# A nanobody against a YjbQ family protein

The target is a YjbQ family protein from Lachnoclostridium. The site combines a helical surface, carrying a tryptophan and acidic side chains, with neighbouring loops that contain several prolines.

Target sequence: MFVQKTVIYQEGNGFDITGEIVRAVKESGIKEGLCCVTALSEHTGIVCVPEKRQEILADIWEDLERILPPRTNYKDSSDPARCAGRSKAALTESSKDFIIHEGEVRTWGNVYLLHFSQEEEGRYAITCCG

Starting nanobody (VHH): QVQLQESGGGLVQAGDSLRLSCTTSGSTFSIYYLGWFRQAPGEEREFGASIYSNGRTYYADSVKGRFTISRDNAKNTVYLQMNSLKAEDTAVYYCAALVRRRGPFGRYTFYWGQGTQVTVSS

Predicted complex (target, then binder):
Amino acid sequence: MFVQKTVIYQEGNGFDITGEIVRAVKESGIKEGLCCVTALSEHTGIVCVPEKRQEILADIWEDLERILPPRTNYKDSSDPARCAGRSKAALTESSKDFIIHEGEVRTWGNVYLLHFSQEEEGRYAITCCG
Amino acid sequence: QVQLQESGGGLVQAGDSLRLSCTTSGSTFSIYYLGWFRQAPGEEREFGASIYSNGRTYYADSVKGRFTISRDNAKNTVYLQMNSLKAEDTAVYYCAALVRRRGPFGRYTFYWGQGTQVTVSS
């Protein structure tokens, strides 16, 4: 089964996709396998945080912003904001695999899609294989 | 909110010099750098020069040695001195400020001027 969803971010906030993952696994009918979440945009990252721990996500965001500002000495000198966003996506995950066991997916917390470009829409895919 | 106003653009001959000015106003705390970007017709906007709050400067390779960025903090003004101008320097030049917004999910944000046209004829 292949499911592709398009997500649009206005402020680069995190987008909780845990519910979409669980739903896709249930609808797949797969009992044993993998659920793969893939960022389809170069300025999109995937992070997992413990359930109900939004402050951890805020800390991750702050750390990325502090270490990867849109500085003007990137080798690609065309657009500092895009360069910083690309690097943030590269330092987070572009895909994440979750085990399907007995028809259930285990995400060990909340799965967030972070979008590091306010001028471009973010896209991701959920793919279940068994 | 940061407002930026450019001035000094115009029509010049190849080989000439021109100085652009950009005055900043508004809430200017947390400005990380000020800079000049340019956009030629049909092209994407590209970086030209920047000056950081600590005085460090950076230049795109296409302008290194010909352009100099400087600022006057008392006048809240940043300057771009453009020497040895070439036809390929023809563009709209935008002043920009990069500002760190405070808050739990603060983001670096660009503020842009309206642009000033520079045209270099051969």

Numbering runs sequentially along each chain and follows no antibody scheme. All structures and changes in binding described here come from computation, with nothing measured at the bench.

At the outset, the nanobody's CDR3 lies against target L57, A58, W61 and E65, while CDR1 and CDR2 meet the target loop from P69 to N73. Each trial makes one or more substitutions in the running best, initially this starting nanobody.

## CDR3 and the adjoining CDR2 surface

Trial 1 is Y52F+R107I+K110's introduction through F110K. Binder Y52 hydrogen bonds to target T72, R107 rests on target W61 and Q118 and bonds to the H115 backbone, and F110 touches target A81. The combination is predicted to strengthen binding and becomes the running best.

The nanobody shifts its pose. F52 nestles among target P70, R71, T72 and P80, I107 keeps only the W61 contact, and K110 forms salt bridges with target D79 and E119, plus a backbone hydrogen bond to Q118. In CDR1, Y32 moves from target P69 to P70, and Y33 trades its bond to the P70 backbone for one to D79. A lysine between two carboxylates is a plausible gain, but this trial cannot apportion the credit.

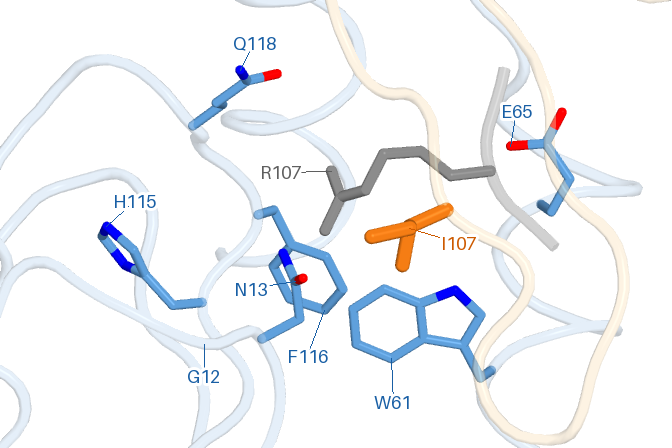
R107I near target W61, H115 and Q118, with the old side chain in gray, the new one in orange and target residues in blue. The close-ups each come from a single predicted structure, whose polar contacts are dashed; only those that persist from model to model count as bonds in the text.

Trial 2, P104F+K110W, replaces a proline that only grazes target A58 and the lysine paired with target D79 and E119. The modelled interaction gets much weaker. No reliable pose emerges, so new contacts cannot be read. The lost charge is a natural suspect, though removing a proline could also reshape CDR3.

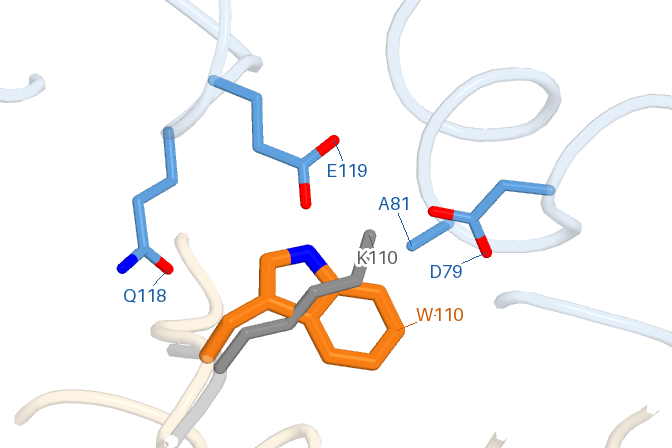
K110W overlaid on the earlier pose, beside target D79, A81 and E119.

In trial 3, I107K changes the residue resting on target W61. This is predicted to weaken binding sharply, leaving the nanobody's placement uncertain. Perhaps the shifted pose prefers a compact, nonpolar side chain here. I would not infer a general ban on positive charge, since arginine lies against W61 in the starting pose.

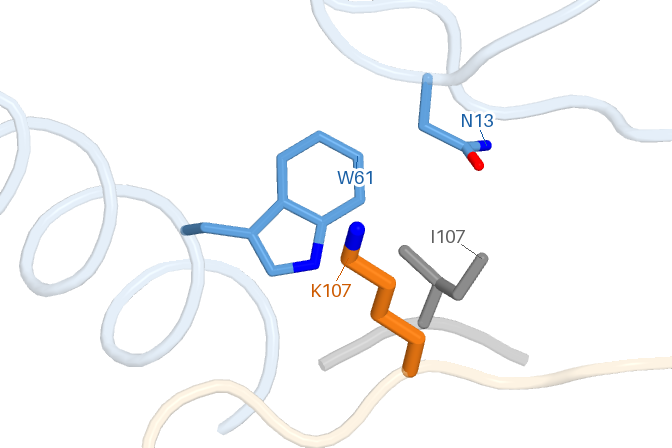
I107K superimposed on the earlier pose, with target N13 and W61.

Trial 4 combines R56I+T109E+K110D. Binder R56 leans on target T72, T109 brushes target Q118, and K110 bridges the two target acids. The modelled interaction becomes far weaker, with no dependable structure to inspect. Repulsion is a likely contributor, because two new carboxylates would sit near D79 and E119.

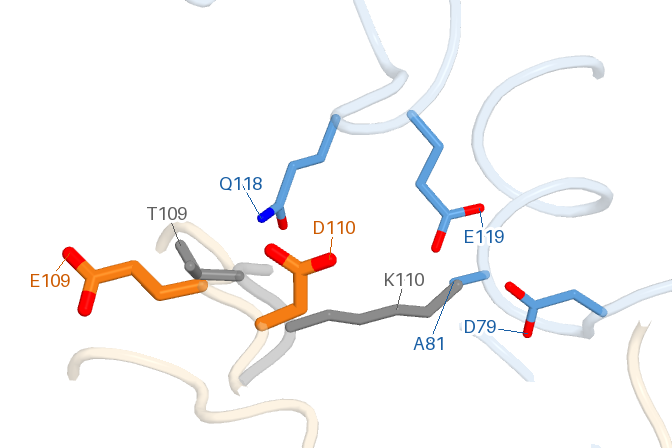
K110D and T109E placed on the earlier pose, near target D79, Q118 and E119.

Trial 5 makes K110W alone, at the lysine that pairs with target D79 and E119. It is predicted to weaken binding greatly, and the pose is again unresolved. This substitution is therefore enough to produce a loss like that of trial 2. Tryptophan offers more surface, but presumably that cannot replace a positive charge between two acids.

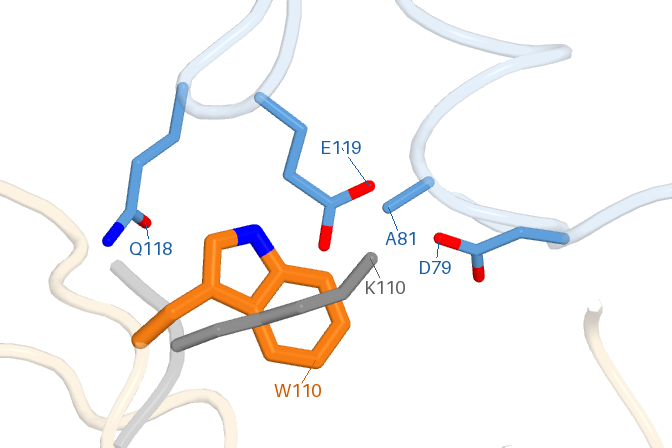
K110W set onto the earlier pose among target D79, A81, Q118 and E119.

## The proline-bearing loops and the helix beside them

Trial 6 is F52Y+Y58N+I107P. Binder F52 contacts target P70 through T72 and P80; Y58 lies on target T72 and P80 and bonds to the backbone of Y74 and D76; I107 touches target W61. The modelled interaction gets much weaker. Without a trustworthy pose, I cannot separate the added hydroxyl, the lost ring and the proline's constraint on CDR3.

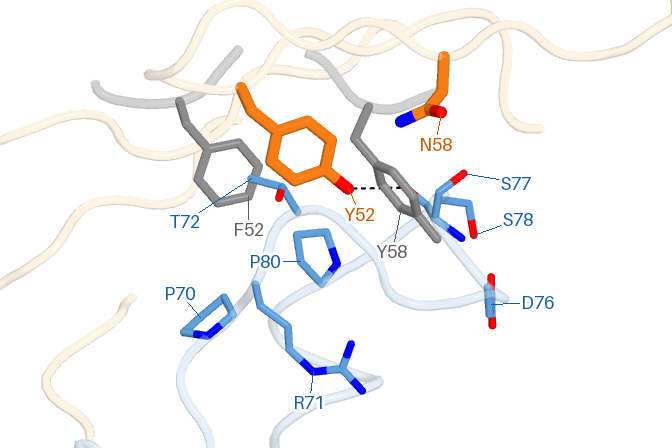
F52Y and Y58N with target P70, T72, D76 and P80.

Trial 7, F52Y+R100G+K110Q, alters the same phenylalanine along with R100, which forms salt bridges to target E62 and E65, and K110, the partner of target D79 and E119. Together they are predicted to weaken binding severely, and no clear docking results. Both sets of salt bridges are forfeited, but that does not show that each matters.

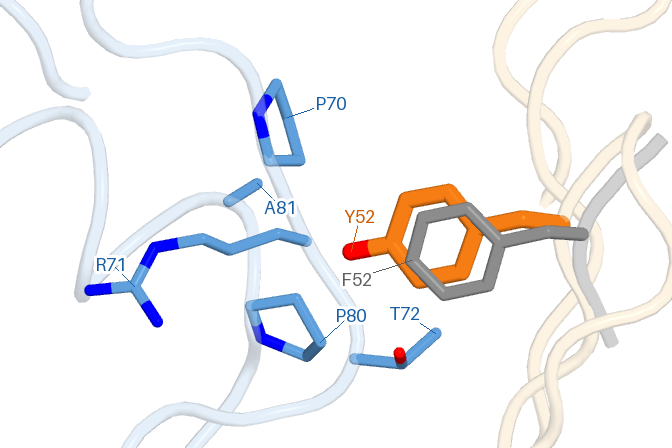
F52Y mapped onto the earlier pose, beside target P70, R71, T72 and P80.

In trial 8, R56D+L98Q+F105W replaces the binder residues lying on target T72, on A81, and on L57 and W61, respectively. The result is a far weaker modelled interaction of uncertain geometry. Charge reversal, a polar group at a nonpolar contact and a bulkier ring against the helix could each contribute.

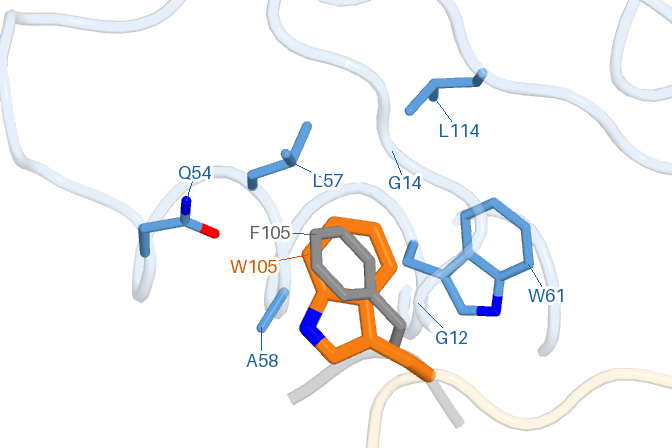
F105W near target L57, A58, W61 and L114.

Trial 9 makes Y32P in CDR1, where the tyrosine lies against target P70 and hydrogen bonds to its backbone. Binding is predicted to weaken a great deal. There is no reliable pose, but proline could hardly reproduce the tyrosine's contacts, and it may distort CDR1 as well.

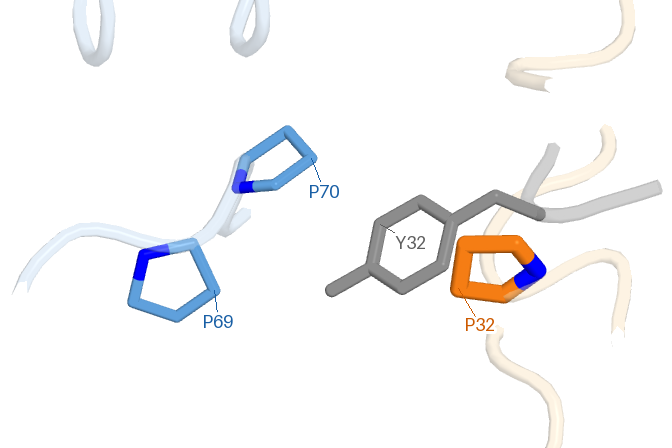
Y32P beside target P69 and P70.

Trial 10 makes F52Y by itself, on the ring surrounded by target P70, R71, T72 and P80. The modelled interaction gets much weaker, and the nanobody has no settled position. The only difference is a hydroxyl, which I suspect is crowded or buried without a partner. Tyrosine bonds to T72 in the starting design, so the preference for phenylalanine probably belongs to the shifted pose.

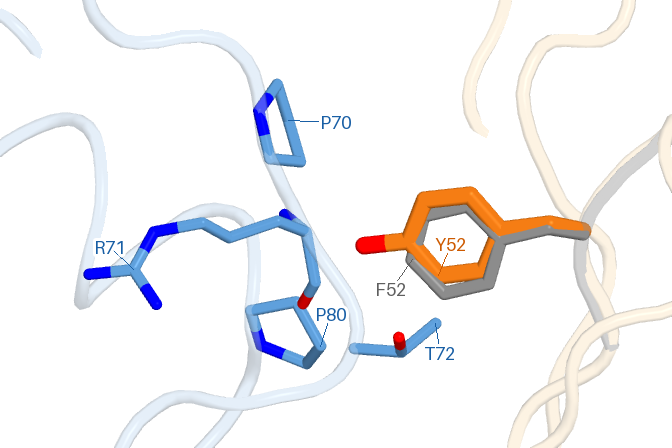
F52Y overlaid on the earlier pose, among target P70, R71, T72 and P80.

In trial 11, Y108R replaces a tyrosine that hydrogen bonds to target E65 and lies against both E65 and P70. It is predicted to weaken binding heavily, with no credible complex. Arginine might in principle pair with the glutamate, but the position seems to need the ring's shape and the hydroxyl it presents.

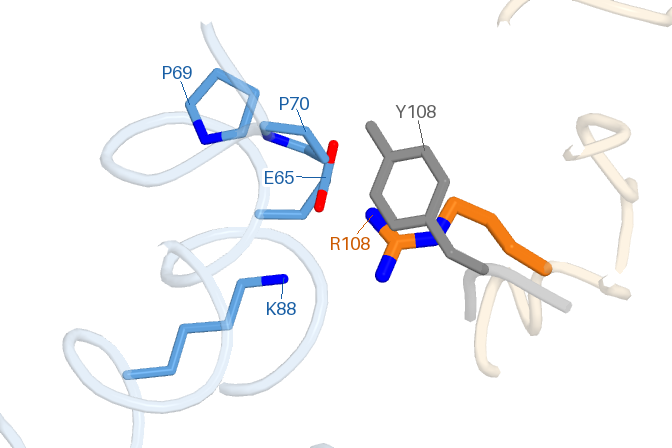
Y108R superimposed on the earlier pose, with target E65, P70 and K88.

Trial 12 is Y33F+P104F. Binder Y33 bonds to target D79 and rests on P80, while P104 makes only glancing contact with target A58. The modelled interaction becomes far weaker and its arrangement unclear. Losing the hydroxyl that reaches D79 could explain this, but P104F is never tested alone and may share the responsibility.

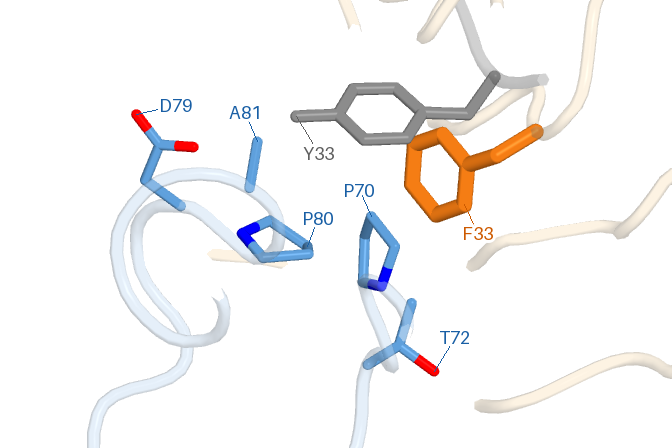
Y33F near target D79, P80 and A81.

Trial 13, Y33E+I107F+K110H, changes the tyrosine at target D79 and P80, the isoleucine on target W61, and the lysine between target D79 and E119. The set is predicted to weaken binding markedly. No firm pose is available, but D79 would plausibly face another acid while losing its reliably charged partner, as histidine is mostly neutral.

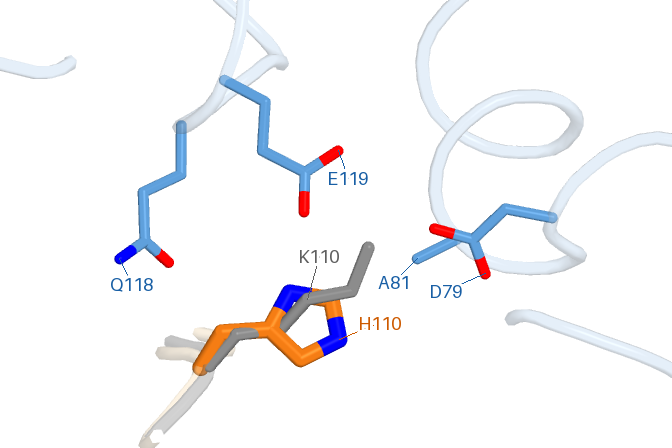
K110H placed on the earlier pose, beside target D79, Q118 and E119.

## Around the helix glutamates

Trial 14, still built on the design from trial 1, makes R100Y. The arginine forms salt bridges with target E62 and E65 and lies along E65. The modelled interaction gets stronger, and this becomes the running best.

Y100 stays against E65 without either salt bridge, and binder I107 loses its contact with target W61. The contacts alone do not explain the gain. They do suggest that neither these salt bridges nor that isoleucine contact is essential.

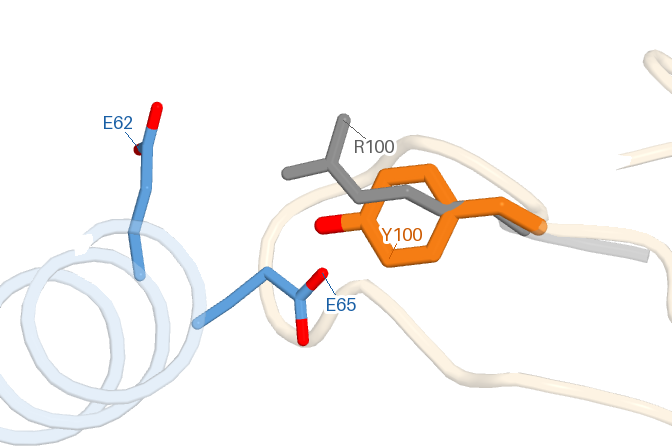
R100Y with target E62 and E65.

Trial 15 pairs Y59F+Y108S. Binder Y59 only skims target S77, whereas Y108 bonds to target E65 and lies across E65 and P70. The pair is predicted to weaken binding greatly, and gives no interpretable pose. In light of trial 11, I suspect the missing ring at 108, although Y59F cannot be cleared.

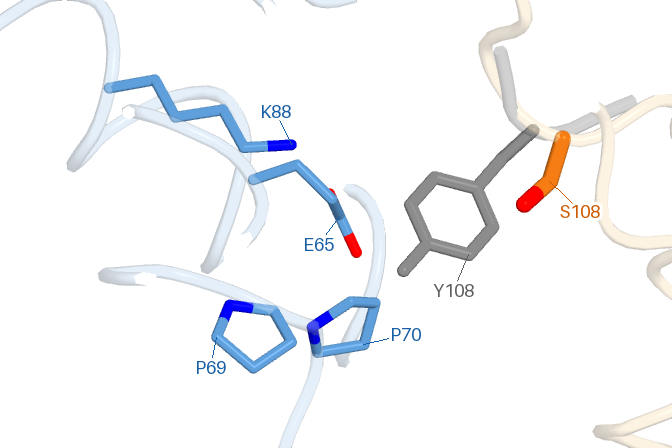
Y108S set onto the earlier pose, near target E65, P69 and P70.

## The CDR2 flank and the tryptophan patch

In trial 16, Y58V replaces a tyrosine that now touches target T72, N73, Y74, S77 and P80 and hydrogen bonds to the backbone of Y74 and D76. It is predicted to strengthen binding and is carried forward.

V58 keeps only the T72 and P80 contacts, while binder F105 gains one with target N13. A smaller nonpolar residue may let the whole nanobody settle more comfortably. The tyrosine's extensive contacts are evidently a poor guide to its value.

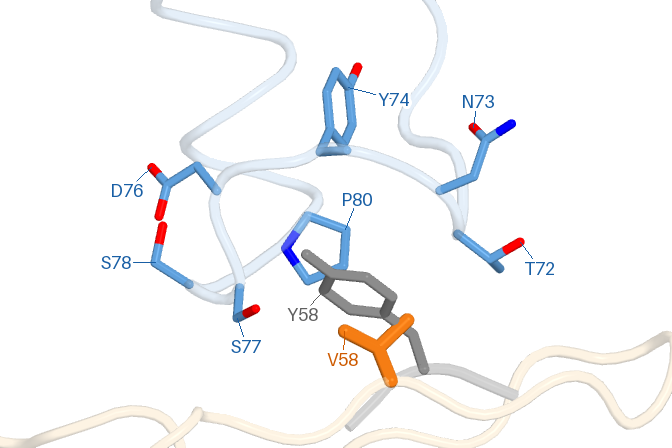
Y58V beside target T72, Y74, D76 and P80.

Trial 17 makes F105G, at the ring lying on target N13, L57, A58 and W61. The modelled interaction gets weaker, so the running best is unchanged.

Glycine scarcely reaches W61, and the hydrogen bonds from binder G106 to target W61 and from binder Y108 to target E65 disappear. Binder L98 gains a contact with target P70, R102 a salt bridge to target E62, and Y108 a backbone bond to target Q118. These apparently fail to offset an uncovered hydrophobic patch and perhaps a looser loop.

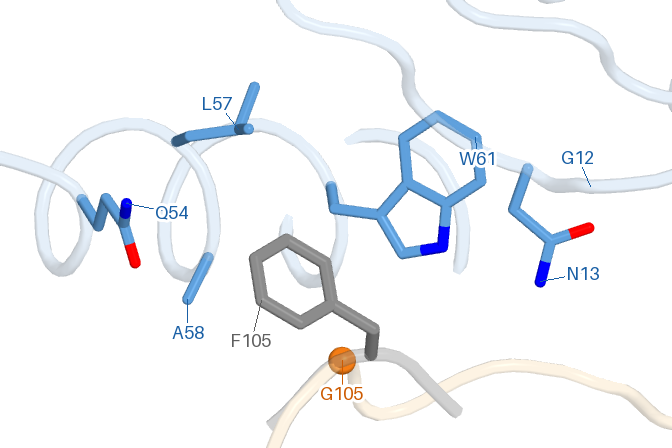
F105G with target N13, L57, A58 and W61.

Trial 18 is R56G+F105M, replacing the arginine against target T72 and the phenylalanine on target N13, L57, A58 and W61. The pair is predicted to strengthen binding and becomes the running best.

G56 has little contact with T72. M105 still covers N13, L57 and W61 and adds a backbone hydrogen bond to N13, while binder I107 now reaches target N13 and Q118. Flexible methionine may preserve the nonpolar cover that glycine lacks while letting CDR3 adjust, but its effect cannot be separated from that of R56G.

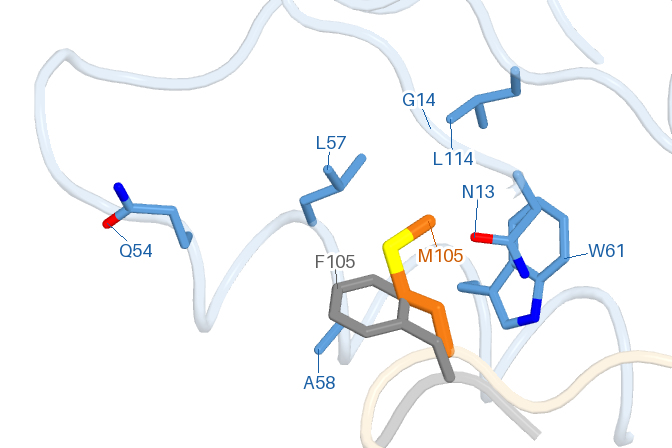
F105M among target N13, L57, W61 and L114.

## The interface as a whole

The best design overall comes from trial 18 and carries Y52F+R56G+Y58V+R100Y+F105M+R107I+F110K. Its modelled interaction is far stronger than that of the starting nanobody, though the predicted interface is only moderately confident.

Final sequence: QVQLQESGGGLVQAGDSLRLSCTTSGSTFSIYYLGWFRQAPGEEREFGASIFSNGGTVYADSVKGRFTISRDNAKNTVYLQMNSLKAEDTAVYYCAALVYRRGPMGIYTKYWGQGTQVTVSS

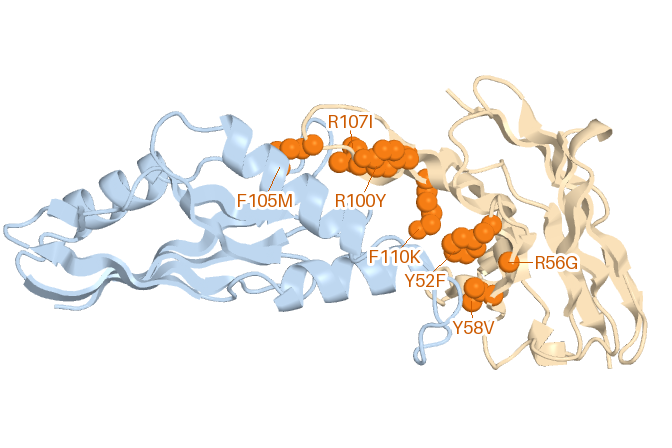
The whole final complex, with the target in pale blue, the binder in pale orange and the side chains that differ from the start as orange spheres.

The predictions favor a binder that sets aromatic rings around target P70: tyrosine at 32, phenylalanine at 52, and a tyrosine at 108 that also bonds to target E65. They favor lysine at 110, between target D79 and E119, and a substantial nonpolar side chain at 105, methionine or phenylalanine, over target L57 and W61. Binder Y33 also bonds to D79 and looks worth keeping, though it is only changed in combination.

Elsewhere on the binder, the predictions prefer valine to tyrosine at 58, tyrosine to arginine at 100, and isoleucine to lysine at 107, and they accept glycine at 56 alongside M105. In this pose they argue against a hydroxyl on the ring at 52, proline at 32, glycine at 105, arginine at 108 and tryptophan at 110. On the less direct evidence of combined substitutions, they also disfavor acidic side chains facing target D79 and E119.